Engineer: The target is a polyhydroxyalkanoic acid system protein from an unclassified Oleiphilus.

Target sequence: MSAIRIERTHNRGLDAAKQEAESLAEDLTEKFGLKYGWQGETLAFKGSGAKGEIHCASDSIALTLELSFVLRPFKTRIEQEVHKYLDAFAAK

Starting nanobody, numbered sequentially along the chain: EVQLVESGGGLVQAGGSLRLSCVASGISIGGVIMAWYRQPPGNERDWVATIFDDLTSYADSVKGRFTVSRDNAKNTLYLQMNSLEPEDTATYYCWDLRHQIWGQGTLVTVSS

Here is the predicted structure of the unmutated complex.
């Protein structure tokens, strides 16, 4: 089980969700050596440490993250950090 | 330029200990994800250990015997190897996940 799938509902709107997705992608890029780009409302990222997507909607934000072998032992820690990020976003 | 230089390898008797060092230049090792790998003679590189912030993970074959740590002030990653066995004989490499950079390796030979 190398994949992380997290979804949150929110009432912040699409633009705020896209801003949050980009902020999270920048943090992941620095930590895991990733590159990212937008495809409509979906931010896709990949690199040596992980790959995945963040799907943004006006009332939801969903992350799928597949971890490389080196990071799989730390799945729970990474899940916890993503939950914190998305919980903070949804509470605004 | 990012560079990793391993040292501390050598010949040691079974049951002995060694500490390997990996000195980084061109990057700060604080907050980055780093790992140790080893390549036994005639074999592929095998994962040994990873350090991620305050967390560490080890291959089953080395758990309880090896400890990875880092010293941010010296920009150095360490691998403390205890209770060495002949099966631990390999060239040991440090690796930086973000830049996908390897060091040159340091040879560890464990004699019976």
């Amino acid at each position: 089980m190398s994949a992380i799938r997290i979804e949150r509902t929110h009432n912040r709107g699409l633009d705020a969700a896209k801003q949050e997705a980009e902020s999270l992608a920048e943090d992941l890029t620095e930590k895991f050596g990733l590159k990212y780009g937008w495809q409509g409302e979906t931010l896709a990222f990949k690199g040596s440490g992980a790959k995945g997507e963040i799907h943004c909607a006006s009332d939801s934000i969903a992350l799928t993250l597949e971890l490389s072998f080196v990071l799989r032992p730390f799945k729970t820690r990474i899940e916890q950090e993503v939950h914190k990020y998305l919980d903070a976003f949804a509470a605004k | 330029e990012v560079q990793l230089v391993e040292s501390g390898g050598g010949l040691v008797q079974a049951g002995g200990s060694l500490r390997l060092s990996c000195v980084a230049s061109g990057i700060s090792i604080g907050g980055v994800i780093m790992a140790w790998y080893r390549q036994p003679p005639g074999n592929e590189r095998d994962w040994v250990a990873t350090i991620f912030d305050d967390l560490t993970s080890y291959a089953d074959s080395v758990k309880g015997r090896f400890t990875v740590s880092r010293d941010n002030a010296k920009n150095t990653l360490y691998l403390q190897m205890n209770s060495l066995e002949p099966e631990d004989t390999a060239t040991y490499y440090c690796w930086d996940l973000r830049h996908q950079i390897w060091g040159q390796g340091t040879l560890v030979t464990v004699s019976s």

Analyst: All structures and binding outcomes here are computed, not measured.

Engineer: What do Phe52→Leu, Asp54→Gly and Thr56→Ser do in the nanobody's CDR2?

Analyst: Predicted binding is much weaker. In the starting design, Phe52 lies against the target's Lys31, Phe32, Phe74 and Ile78, Asp54 forms a salt bridge with target Arg77, and Thr56 grazes target Phe74. The mutant cannot be placed reliably, so individual effects are unclear.

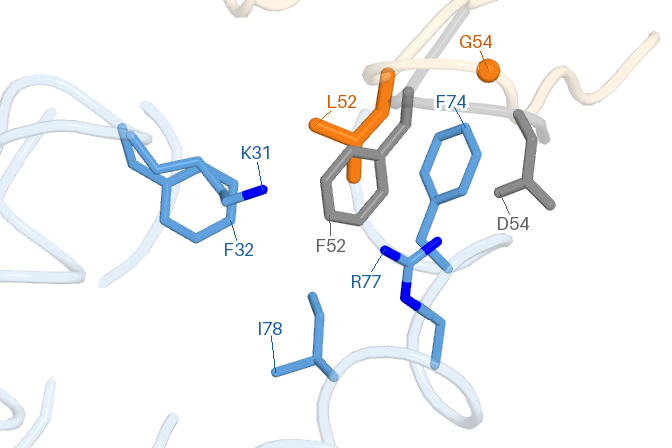
Phe52→Leu and Asp54→Gly near target Lys31, Phe32, Phe74, Arg77 and Ile78, with old side chains gray, new ones orange and target residues blue. The close-ups each come from a single predicted structure, whose polar contacts are dashed; some don't hold up in repeat predictions, and the text doesn't count them.

Engineer: And Arg98→Lys in CDR3?

Analyst: Predicted binding is essentially unchanged. Both side chains touch the target's Glu30 and Gly33. Lysine trades arginine's hydrogen bond to the Glu30 backbone for a salt bridge with that residue, apparently an even exchange. The starting design remains the incumbent.

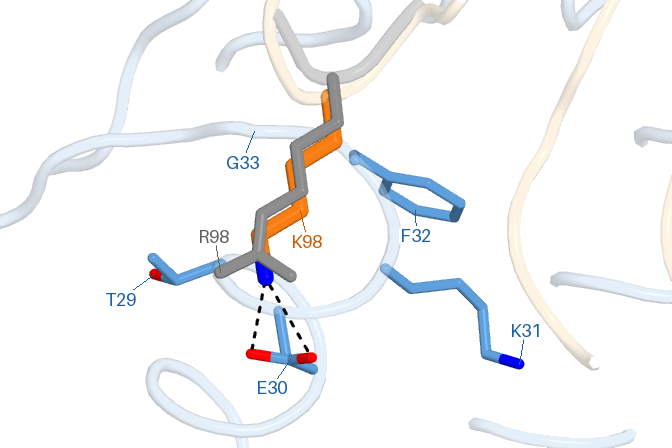
Arg98→Lys beside target Glu30 and Gly33.

Engineer: What about Ile33→Val in CDR1, with Leu97→Ile and Gln100→Asp in CDR3?

Analyst: Together they are predicted to be harmless, but no improvement, and are not kept. Val33 still touches the target's Phe32 and Leu71. Ile97 retains contact with target Ser48, Gly49 and Leu71 but loses the backbone hydrogen bond to Ser48, while Asp100 gains a hydrogen bond to that serine. Binder Asp53 loses its salt bridge to target Lys31.

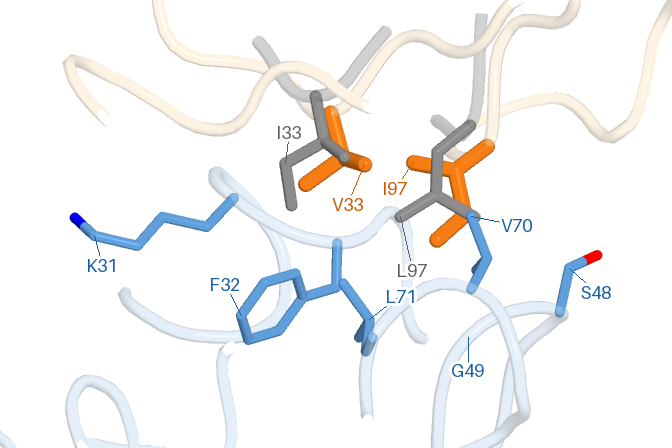
Leu97→Ile and Ile33→Val near target Phe32, Ser48, Gly49 and Leu71.

Engineer: And Ile33→Val alone?

Analyst: It is predicted to bind better and becomes the incumbent. Valine keeps the hydrophobic contacts with target Phe32 and Leu71, while binder Phe52 and Asp53 both lose hold of target Lys31. The contacts don't explain the gain, though the slightly smaller side chain may fit more comfortably. The previous mutant's other substitutions seem to have cancelled this benefit.

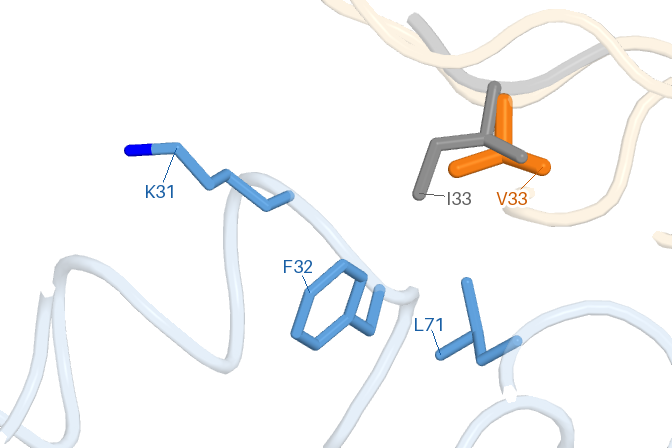
Ile33→Val beside target Lys31, Phe32 and Leu71.

Engineer: How do Thr50→Phe and Asp54→Gln fare in CDR2?

Analyst: Predicted affinity is far lower, and no dependable binding position emerges. The incumbent's Thr50 touches target Phe74, where a bulky ring might not fit, and glutamine lacks the charge that pairs Asp54 with target Arg77. Either could be responsible.

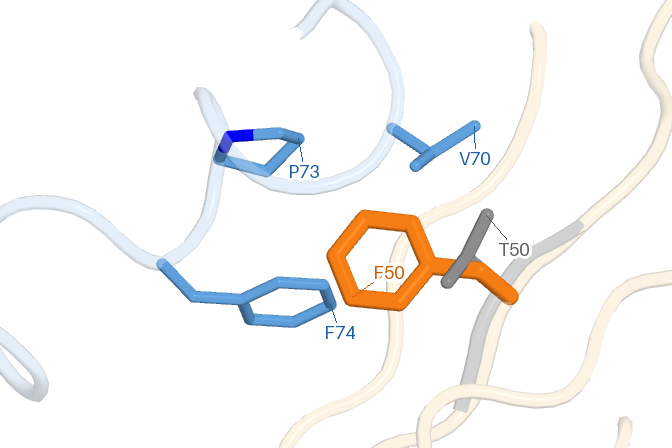
Thr50→Phe, laid onto the earlier design's pose, near target Val70, Pro73 and Phe74.

Engineer: What of Val32→Leu in CDR1 together with Arg98→Lys?

Analyst: Predicted binding is improved, and both carry forward. Binder position 32 has no lasting target contact either way. Lys98 replaces a hydrogen bond to target Glu30's backbone with a salt bridge and adds contact with Gly33. Binder Asp53 switches its salt bridge from target Arg77 to Lys31. Lysine alone made no difference earlier, so leucine may act indirectly, but its effect isn't isolated.

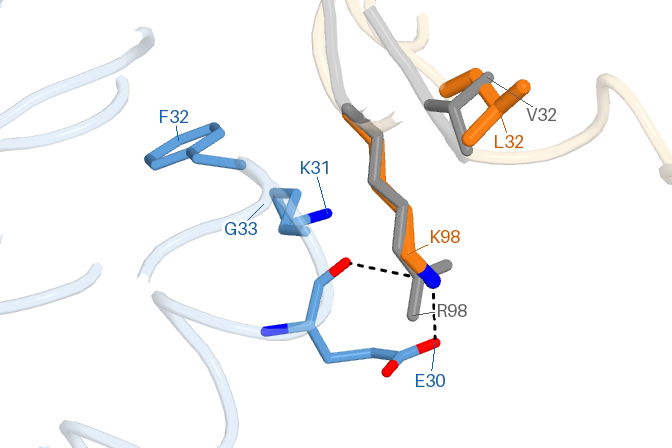
Arg98→Lys and Val32→Leu near target Glu30, Lys31, Phe32 and Gly33.

Engineer: Suppose we take Val33→Ala with Leu55→Asn in CDR2?

Analyst: That mutant is predicted to bind much worse. Ala33 loses target Phe32 and only brushes Leu71, although binder Lys98 now reaches Phe32. Asn55 keeps leucine's contacts with target Phe74 and Arg77 and adds a hydrogen bond to Arg77, but binder Asp54's salt bridge disappears. The new bond probably cannot repay the lost ion pair and hydrophobic surface.

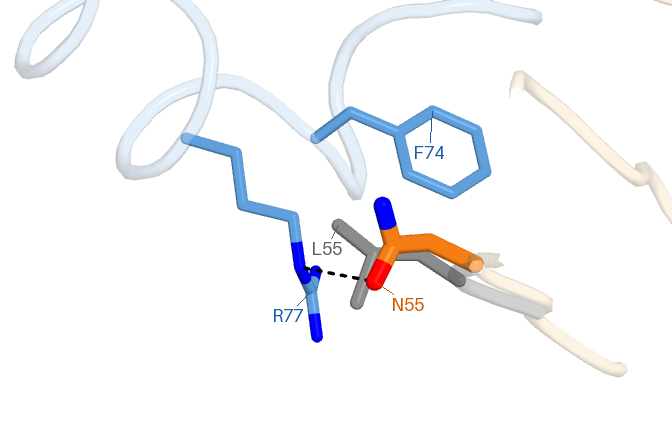
Leu55→Asn beside target Phe74 and Arg77.

Engineer: What happens with Gly30→Ser in CDR1, Phe52→Met and Gln100→Asp?

Analyst: Predicted affinity is higher, making this the incumbent. Met52 retains the target's Phe32, Phe74 and Ile78 and also reaches Lys31 and Arg77, perhaps because a flexible chain follows this surface better than a ring. Binder Gly31 gains a backbone hydrogen bond to target Lys31. Ser30 makes no persistent contact, and Asp100 loses glutamine's hydrogen bond to target Ser48. No single substitution can take the credit.

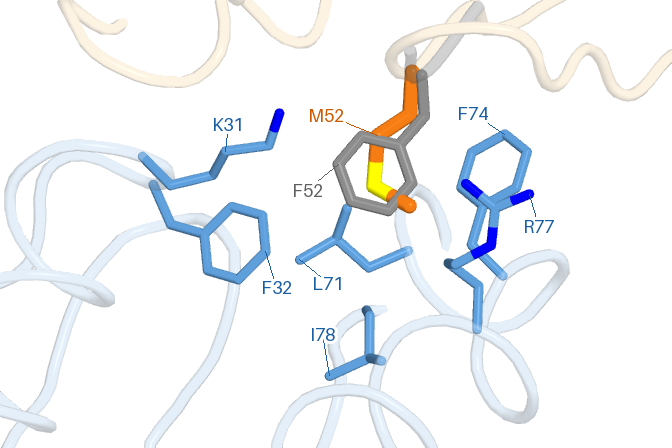
Phe52→Met among target Lys31, Phe32, Leu71, Phe74, Arg77 and Ile78.

Engineer: How about Asp54→Thr by itself?

Analyst: It is predicted to be harmful. The salt bridge to target Arg77 goes, and threonine finds no stable partner. Binder Leu97 also loses contact with target Val70. A hydroxyl seems a poor replacement for the negative charge.

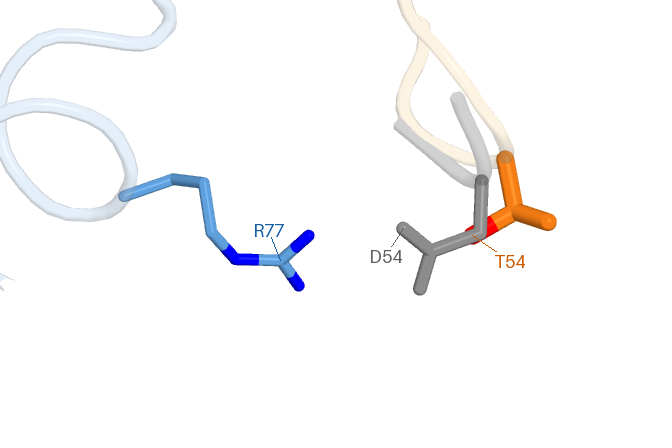
Asp54→Thr near target Arg77.

Engineer: And Gly31→Asp in CDR1 with Leu97→Thr?

Analyst: Predicted binding is sharply reduced. Asp31 loses the backbone hydrogen bond to target Lys31 and hardly meets it, despite their opposite charges. Leu97 covered the target's Phe32, Ser48, Gly49, Val70 and Leu71, whereas threonine offers only a backbone hydrogen bond to Ser48, probably leaving a hydrophobic patch exposed. Binder Asp100 settles against Ser48, but Lys98 sits less snugly against target Glu30.

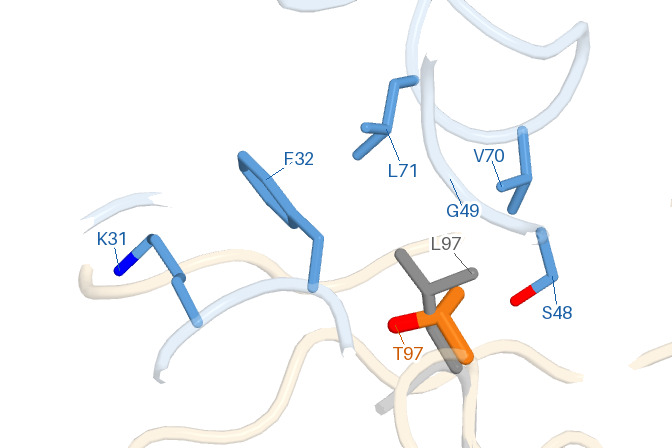
Leu97→Thr near target Phe32, Ser48, Gly49, Val70 and Leu71.

Engineer: What do Asp54→Tyr and Thr56→Trp bring?

Analyst: Far weaker predicted binding. Tyr54 gives up the salt bridge to target Arg77 without a replacement. Trp56, like threonine, only skims target Phe74, and binder Ser57 loses contact with that ring. The added bulk appears to buy nothing.

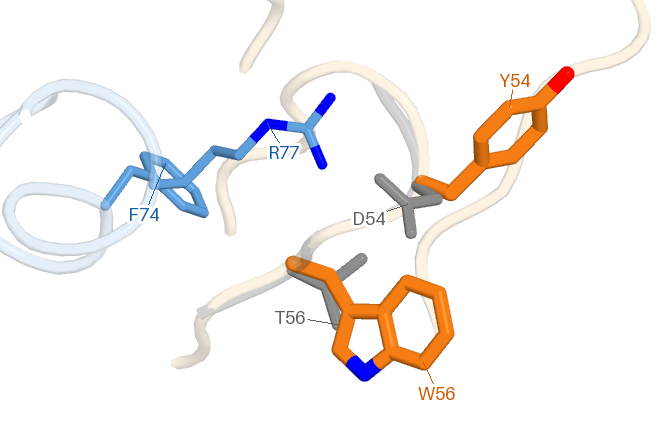
Asp54→Tyr and Thr56→Trp near target Phe74 and Arg77.

Engineer: And Asp54→Val alone?

Analyst: Predicted affinity is lower. Valine cannot pair with target Arg77 and makes no lasting contact. As with threonine, the missing charge is the likely cause.

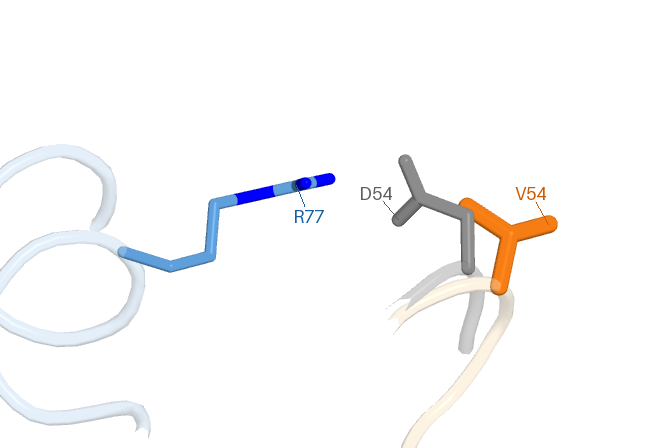
Asp54→Val near target Arg77.

Engineer: What about Gly31→Asn, Leu55→Phe and Asp100→Tyr?

Analyst: The combination is predicted to bind worse. Phe55 touches target Phe74 and Arg77 as leucine did, and Tyr100 rests against target Ser48. However, Asn31 loses the backbone hydrogen bond to target Lys31, and binder Asp54 loses its salt bridge to Arg77. Those losses plausibly outweigh the extra aromatic contact.

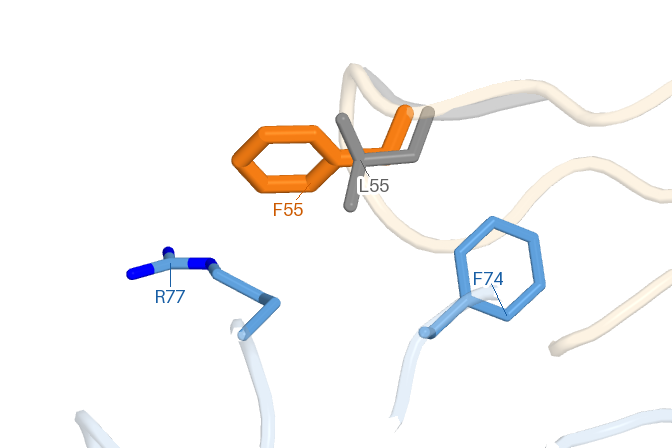
Leu55→Phe beside target Phe74 and Arg77.

Engineer: And Gly31→Gln with Leu55→Gln?

Analyst: Predicted binding is weaker. Gln55 still meets target Phe74 and Arg77, though its polar amide may suit the ring less well. Gln31 loses the backbone hydrogen bond to target Lys31, as aspartate and asparagine did. Glycine may permit a backbone shape that they disfavor, but none was tested alone.

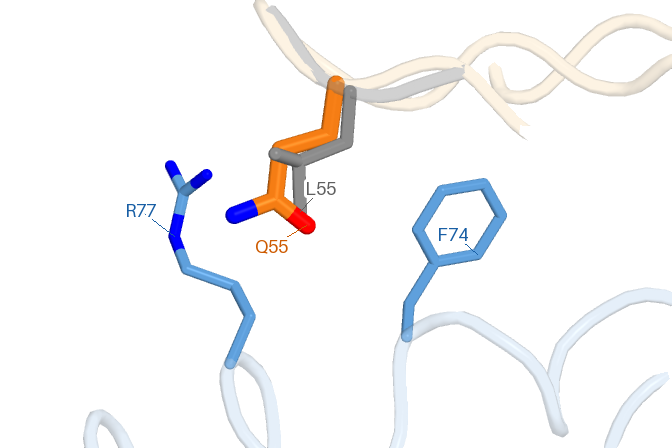
Leu55→Gln beside target Phe74 and Arg77.

Engineer: How do Leu97→Ser and Lys98→Tyr turn out?

Analyst: They are predicted to be very harmful, and the model finds no trustworthy arrangement. Serine lacks leucine's hydrophobic reach toward target Phe32, Val70 and Leu71, and tyrosine cannot reproduce lysine's salt bridge with target Glu30. Both losses could contribute.

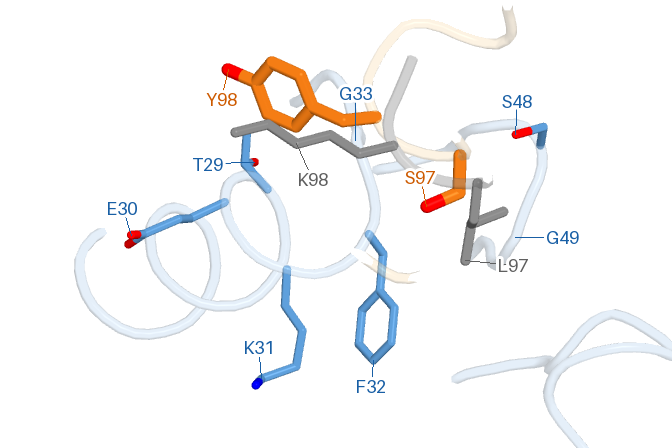
Lys98→Tyr and Leu97→Ser near target Glu30, Phe32, Gly33, Ser48 and Gly49.

Engineer: What does Ser57→Trp do in CDR2?

Analyst: Predicted binding is greatly reduced. Tryptophan touches the target's Pro73 and Phe74 just as serine does, so the contacts don't account for it. The large ring may simply crowd this spot.

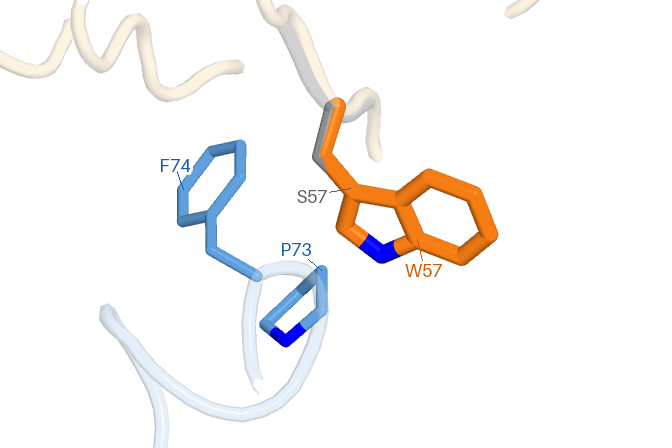
Ser57→Trp beside target Pro73 and Phe74.

Engineer: Which design comes out best overall?

Analyst: The one carrying Gly30→Ser, Val32→Leu, Ile33→Val, Phe52→Met, Arg98→Lys and Gln100→Asp. It is predicted to bind much better than the start, with moderate confidence in the modelled interface.

Final sequence: EVQLVESGGGLVQAGGSLRLSCVASGISISGLVMAWYRQPPGNERDWVATIMDDLTSYADSVKGRFTVSRDNAKNTLYLQMNSLEPEDTATYYCWDLKHDIWGQGTLVTVSS

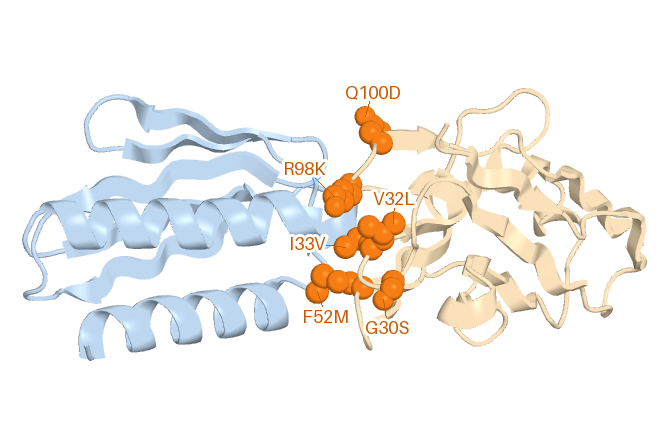
The whole final complex, with the target pale blue, the binder pale orange and side chains that differ from the start as orange spheres.

Engineer: So what does this target want from a binder?

Analyst: The predictions favor moderately sized hydrophobic side chains over the target's Phe32, Val70, Leu71, Phe74 and Ile78. The binder supplies Val33, Met52, Leu55 and Leu97, with valine preferred to isoleucine at 33. Its Trp47 and Trp95, never varied, cover target Phe69 and Val70.

Around that core, they favor complementary charges: binder Asp54 to target Arg77, the best-supported pairing, along with Asp53 to Lys31 and Lys98 to Glu30. Binder Gly31 adds a backbone hydrogen bond to target Lys31, and small Thr50 and Ser57 fit beside target Phe74.

They most clearly argue against removing the charge at binder position 54 or putting tryptophan at 57. On evidence from combined substitutions only, they also disfavor replacing Gly31, shrinking Val33 to alanine, putting bulky rings at 50 or 56, and making 55 or 97 polar.